Side-chain swaps in a minibinder against a transposase helix-turn-helix protein

The starting design was a 94-residue helical minibinder set against a putative transposase helix-turn-helix domain-containing protein from Actinomycetes. Nothing was measured at the bench: all structures and binding outcomes here were computed.

Target sequence: MRTAYKVRVYPTAEQAAVLNRTFGCVRLVWNTVLAWRQARYRVEGVTTSYAQTDRYLTELKRDGGHDFLYEVSSVPLQQTLRHQHTAFVKDPQPAPSGA

Starting binder: SEKEYILSLISLLRRIGDLLIEIVEEQVGDKELVEDFRRTVMKRLGKISKKWLKMSANDVENEADSFNDKLMSEIRKNGSIELITILELLEPLI

The predicted pose of the binder on its target:
């Protein structure tokens, strides 16, 4: 096993970009969208849908301050929002981050 | 709760593992080695997932960031990475 695993592989630039910074992007999207939907719940009494969060993510990508979001596949970002929606439906006022 | 956030990070780690396996499948002709690598990675990811579900989100984030930084450092240094290095980077997460 050990010696057989000394084989090298060469990721393409696209593959390396996907590997790069993906966890940071997920964290940013989670926190930003959660803050937005929490505010709508507390102020307006609105329980936002997954579709509304997906549209908000599209708006964040078009905002000039989040260009790095185009470097990461939308699939893991959208899956993150699906997990968030599951949590939000169960508890629209989730525990503070870092608790 | 933190659990759904941690699940999203687990899903992301799984996708990174799948991409690494795909790269190995594309470039390594020894099919027995590729299958052994795939099985080993998937086994380790399963163990990591179970551990992450018992941790705080902050600790999970720290492990995920550390793994990603080390992975990218290895790839940037040589434009490449050894299969054994991939496994070694996963080991501390278990």
């Amino acid at each position: 096993m050990r010696t057989a695993y000394k084989v090298r592989v060469y990721p393409t630039a696209e593959q390396a970009a996907v590997l790069n910074r993906t966890f940071g992007c997920v964290r940013l999207v989670w926190n930003t969208v959660l803050a937005w939907r929490q505010a709508r719940y507390r102020v307006e009494g609105v329980t936002t849908s997954y579709a509304q969060t997906d549209r908000y993510l599209t708006e964040l990508k078009r905002d000039g301050g989040h260009d790095f979001l185009y470097e990461v596949s939308s699939v893991p970002l959208q899956q993150t929002l699906r997990h968030q929606h599951t949590a939000f439906v169960k508890d629209p006022q989730p525990a503070p981050s870092g608790a | 709760s933190e659990k759904e956030y941690i699940l999203s990070l687990i899903s992301l780690l799984r996708r990174i593992g799948d991409l690494l396996i795909e790269i190995v499948e594309e470039q390594v002709g020894d099919k027995e080695l590729v299958e052994d690598f795939r099985r080993t990675v998937m086994k380790r990811l399963g163990k990591i997932s179970k551990k992450w579900l018992k941790m705080s989100a902050n600790d999970v984030e720290n492990e995920a960031d550390s793994f990603n930084d080390k992975l990218m450092s290895e790839i940037r240094k040589n434009g490449s990475i050894e299969l054994i290095t991939i496994l070694e980077l996963l080991e501390p997460l278990i």

The binder's first helix lay across the target's helices, with Leu12, Ile16 and Leu20 facing a hydrophobic patch around target Leu19 and Phe23. Its third helix flanked that patch. Its second helix reached target Tyr5, while binder residues 81, 83 and 84 formed backbone hydrogen bonds with the target's extended N-terminal stretch.

As far as predicted binding went, the first trial, Leu71Arg, was neutral. The leucine, in the third helix, had only grazed target Leu19, whereas arginine rested against it and hydrogen-bonded to its backbone. Elsewhere a salt bridge appeared and a hydrogen bond disappeared. The starting design remained the best design so far.

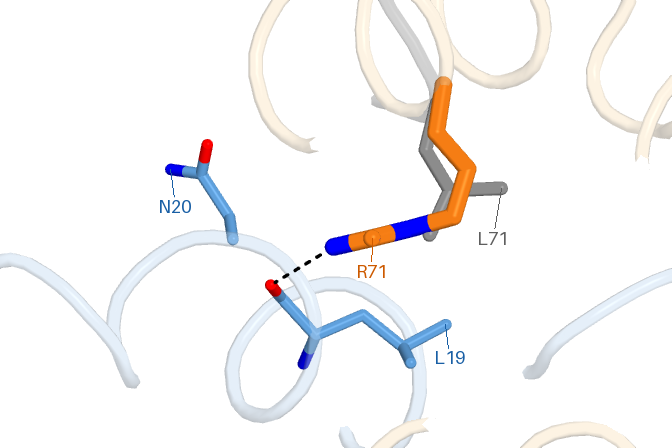
Leu71Arg beside target Leu19 and Asn20, with the old side chain gray, the new one orange and target residues blue. Here and below, any dashes link polar atoms that lie close in one sampled model; the text goes by what most predictions agree on, which may be fewer bonds.

For Val24Ala/Asn68His, the predicted outcome was essentially unchanged affinity. Alanine in the first helix gave up most of valine's contact with target Val9, while histidine in the third added a hydrogen bond to the backbone of target Asn20. The two effects may have cancelled, and neither swap was kept.

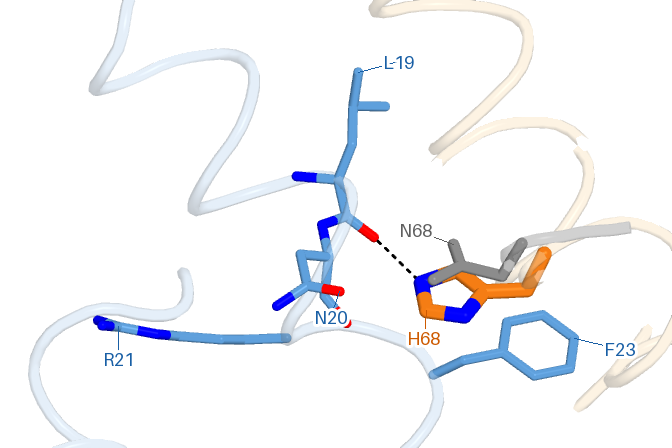
Asn68His with target Leu19, Asn20, Arg21 and Phe23.

With Arg15Asn, the complex was predicted to form more readily. Arginine in the first helix had leaned on target Pro76. Asparagine kept that contact and added a hydrogen bond to target Gln79, suggesting that a short, neutral amide suited this spot better than a long, charged side chain. This became the best design so far.

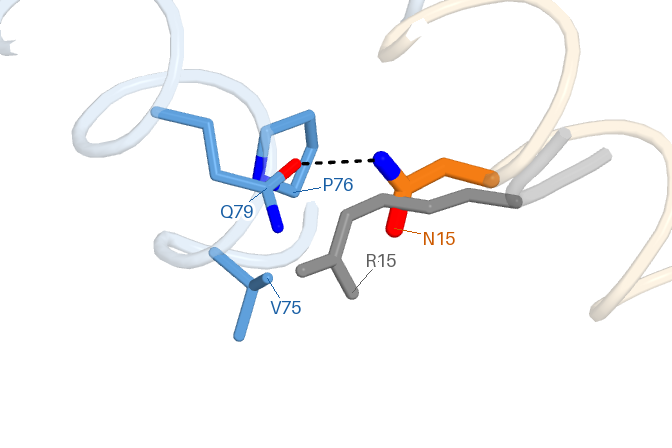
Arg15Asn with target Val75, Pro76 and Gln79.

Glu4Asp was worth a look because it impaired predicted binding. Near the start of the first helix, glutamate had hydrogen-bonded to target His83 and lain against Thr86 and Ala87. Aspartate, one methylene shorter, kept only Ala87 of these and formed a salt bridge with target Lys90. Keeping the charge apparently could not make up for lost reach, and the swap was dropped.

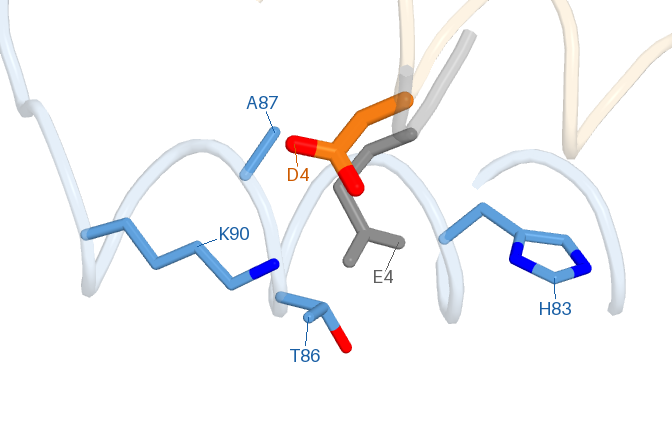
Glu4Asp with target His83, Thr86, Ala87 and Lys90.

In terms of modelled binding, Glu4Thr/Glu61Asp was detrimental. Threonine met target Gln79 in place of the His83 patch, and the contacts of binder Tyr5 and Ser8 shifted. In the third helix, position 61 traded a faint touch on target Arg27 for one on Ser97. The previous trial made losing Glu4 the likelier cause, though neither swap was isolated. Both were discarded.

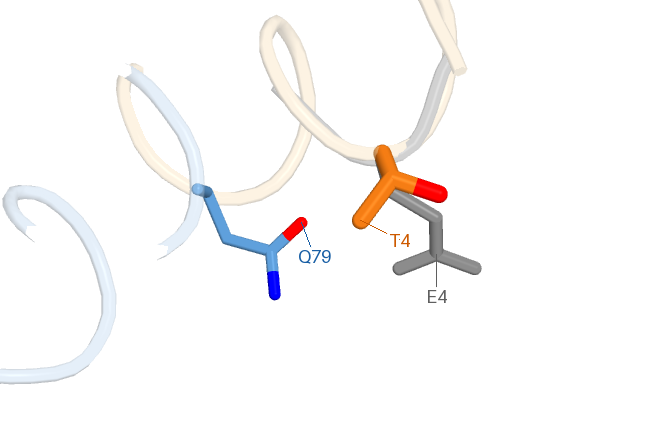
Glu4Thr near target Gln79, with the old binder laid onto the new pose.

The predicted outcome of Glu82Asp was a loss of affinity. In the loop before the fourth helix, aspartate preserved the salt bridge to target Arg8 but no longer touched Val7, and binder Leu83 came away from target Val9. The longer glutamate may have allowed ion pairing without disturbing nearby packing, and it stayed.

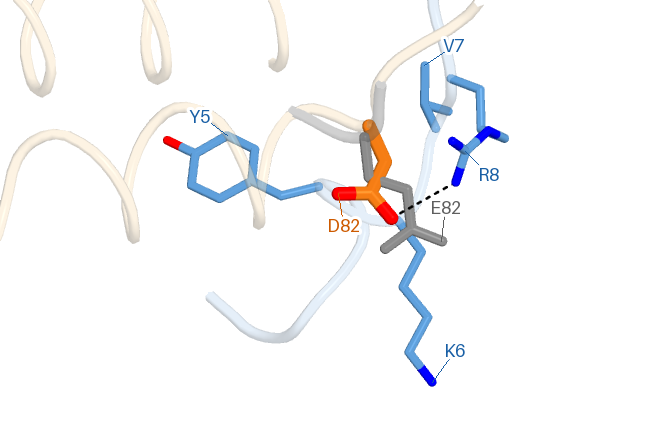
Glu82Asp with target Tyr5, Lys6, Val7 and Arg8.

After Leu33Gln/Thr40Glu, the complex was expected to form more readily. In the second helix, leucine's nonpolar contacts with target Ala4, Tyr5 and Val7 gave way to a hydrogen bond from glutamine to the Ala4 backbone. Position 40 lost its hydrogen bond to target Tyr5 and hardly reached it. An amide can suit exposed backbone, but neither swap could be credited alone. Both joined Asn15 in the best design so far.

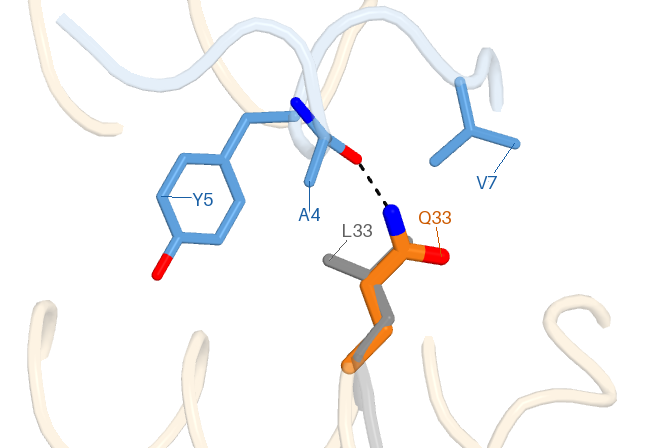
Leu33Gln with target Ala4, Tyr5 and Val7.

Phe37Tyr was of interest because it left predicted binding about where it was. Either ring, in the second helix, sat against target Tyr5, and the added hydroxyl found no hydrogen-bonding partner on the target. Phenylalanine was retained.

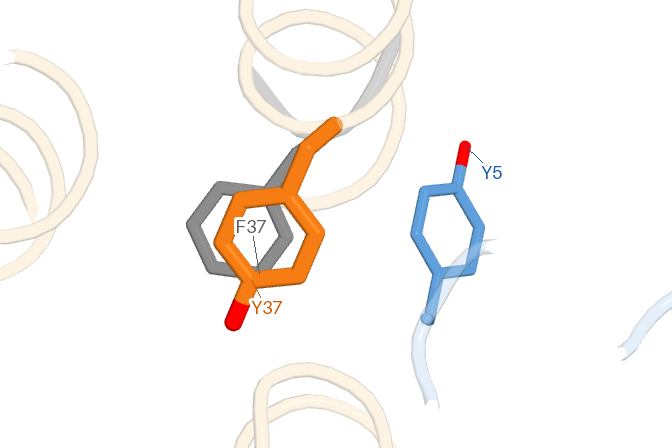
Phe37Tyr with target Tyr5.

As far as computed binding went, Leu12Ala was strongly beneficial. In the middle of the first helix, leucine had touched target Thr22, Phe23 and Val26, and alanine kept the latter two. Binder Tyr5, Leu19 and Trp52 gained contacts with target Arg27, Gln15 and Phe23 respectively, although binder Ser8 and Ser11 lost hydrogen bonds. Leucine had plausibly been too bulky, so that trimming it let the surrounding surfaces settle together. The swap was carried forward.

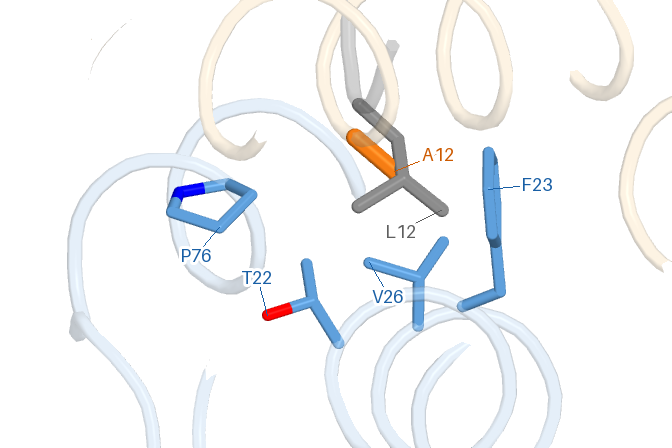
Leu12Ala with target Thr22, Phe23, Val26 and Pro76.

For Met72Ser, the prediction was no real change in affinity. Methionine in the third helix had spanned target Ala16, Leu19 and Asn20. Serine hydrogen-bonded to that asparagine instead, while binder Leu71 picked up contact with target Leu19, perhaps compensating for the lost packing. The swap was not kept.

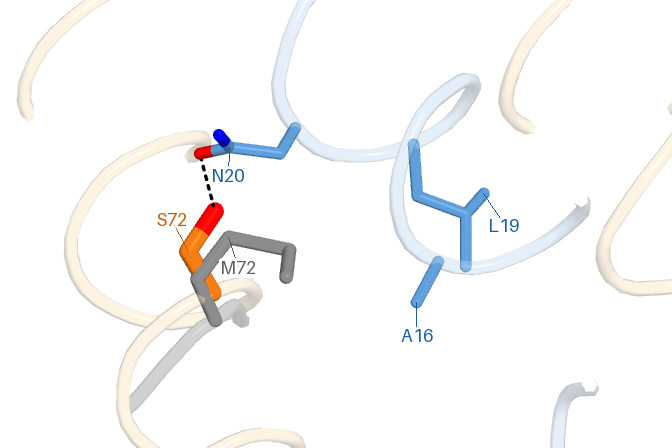
Met72Ser with target Ala16, Leu19 and Asn20.

With Leu9Lys/Ile81Glu, the complex was predicted to form far less readily. Lysine in the first helix replaced leucine's light contacts with a closer approach to target Phe23, bonding to its backbone. In the binder's loop, position 81 lost its backbone pairing with target Val9 and held no stable contact. Either that loss or a charge beside the hydrophobic patch could have been costly, and both swaps were dropped.

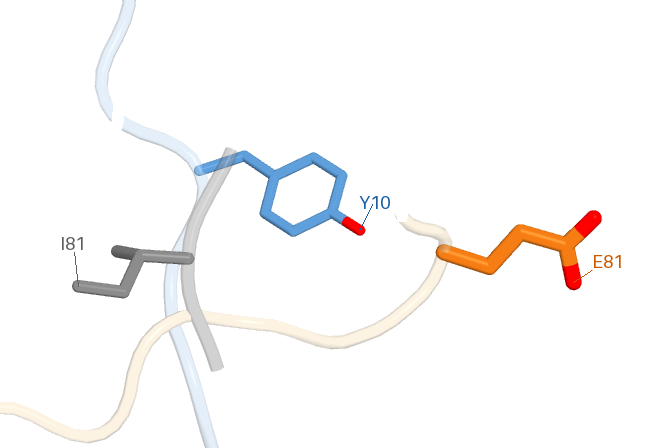
Ile81Glu near target Tyr10, with the old binder laid onto the new pose.

Leu20Lys deserved a look because it severely impaired predicted binding. This first-helix leucine had rested against target Leu19. The lysine variant could not be placed reliably on the target, so there were no new contacts to interpret. The cost of burying a charge was a reasonable guess, and leucine stayed.

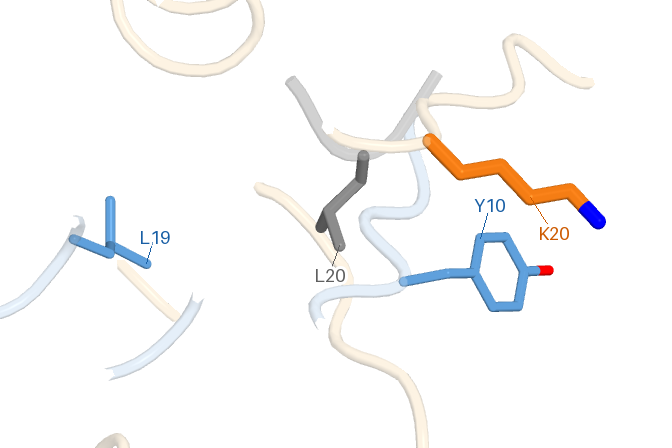
Leu20Lys with target Tyr10 and Leu19.

For modelled binding, Asn78Glu was neutral. Asparagine at the end of the third helix had just brushed target Arg8, and glutamate formed a salt bridge with it. That arginine already had a partner in binder Glu82, which may be why another acid added little. The swap was left out.

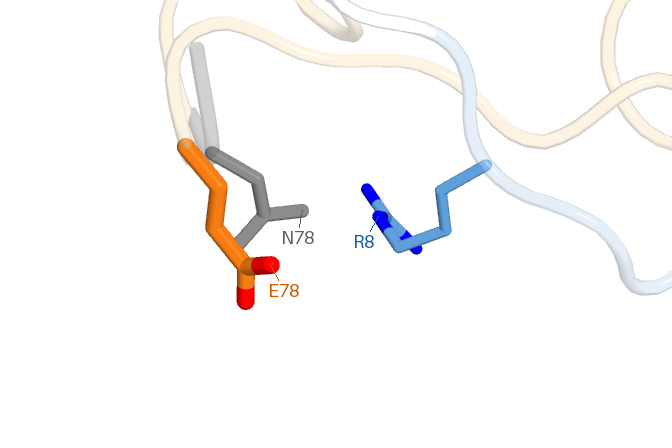
Asn78Glu with target Arg8.

The computed outcome of Ser8Gln was a large loss of affinity. Serine in the first helix had sat against target Thr80. Glutamine hydrogen-bonded to it and also reached target Val26, Trp30 and His83, but binder Tyr5 lost target Arg27. The extra contacts probably reflected crowding in a tight space, and serine was retained.

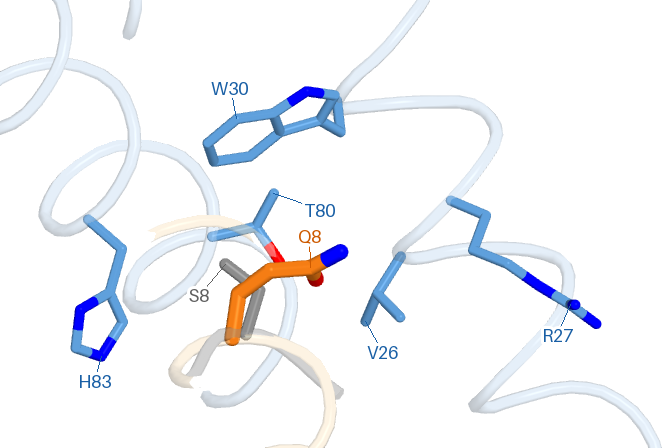
Ser8Gln with target Val26, Arg27, Trp30, Thr80 and His83.

After Ala12Leu/Lys43Ser, the complex was expected to form much less readily. Leucine regained target Thr22, while binder Tyr5 and Trp52 lost the contacts that had come with alanine. Position 43, in the second helix, had no lasting target contact in either form. Given the earlier single swap at position 12, the restored bulk was the likely cause. Neither swap was kept.

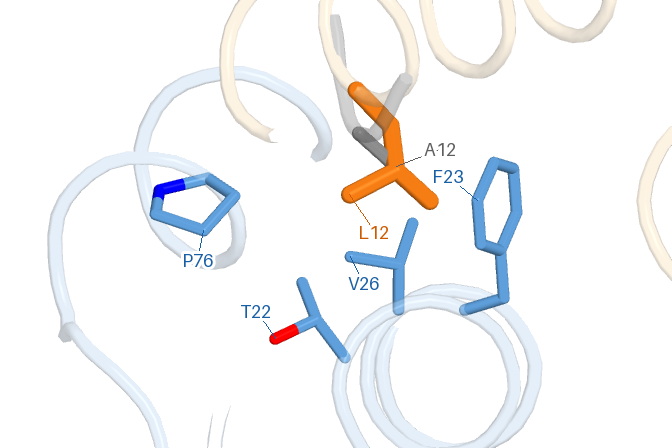
Ala12Leu with target Thr22, Phe23, Val26 and Pro76.

Ser8Arg/Ser11Glu was worth examining because it sharply weakened predicted binding. Arginine lay against target Trp30 and Thr80 and hydrogen-bonded to His83, while binder Glu4 lost its hold on target His83 and Thr86. Glutamate, a turn along the first helix, only skimmed the target, as serine had. The result fitted crowding at position 8, though the added acid could have contributed. Both were discarded.

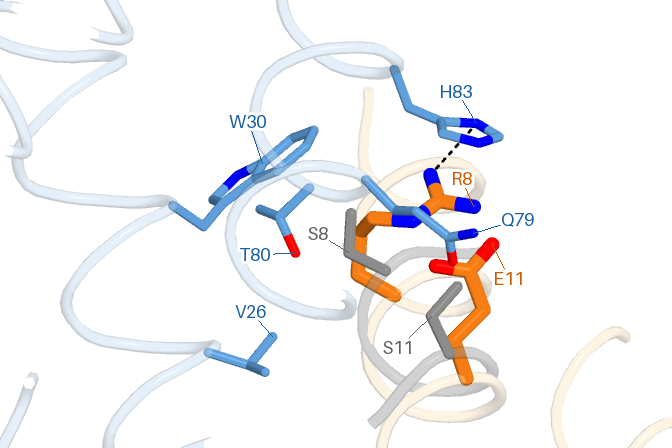
Ser8Arg/Ser11Glu with target Val26, Trp30, Gln79, Thr80 and His83.

The best design overall carried Leu12Ala/Arg15Asn/Leu33Gln/Thr40Glu. It was predicted to bind far better than the start, with a confidently modelled interface.

Final binder: SEKEYILSLISALRNIGDLLIEIVEEQVGDKEQVEDFRREVMKRLGKISKKWLKMSANDVENEADSFNDKLMSEIRKNGSIELITILELLEPLI

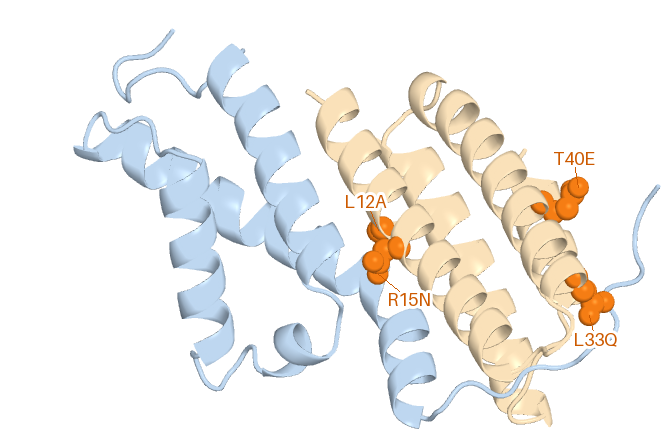
The whole final complex, with the target pale blue, the binder pale orange and side chains that differ from the start as orange spheres.

For this target, the predictions favored a first helix with small side chains at positions 8 and 12, serine and alanine, followed by hydrophobic Ile16 and Leu20 over target Phe23 and Leu19. They preferred glutamate at binder position 4, long enough to reach target His83, and asparagine over arginine at 15. Along the target's N-terminal stretch, they favored backbone pairing through binder Ile81, Leu83 and Ile84, a full-length Glu82 beside target Arg8, and binder Gln33 and Glu40 taken together.

The things to avoid, by the same predictions, were bulk at binder positions 8 and 12, shorter acids at 4 and 82, lysine at 20, and the combination of lysine at 9 with glutamate at 81. Extra hydrogen bonds or salt bridges from the third helix brought no clear predicted gain, so fit appeared to matter more than added contacts.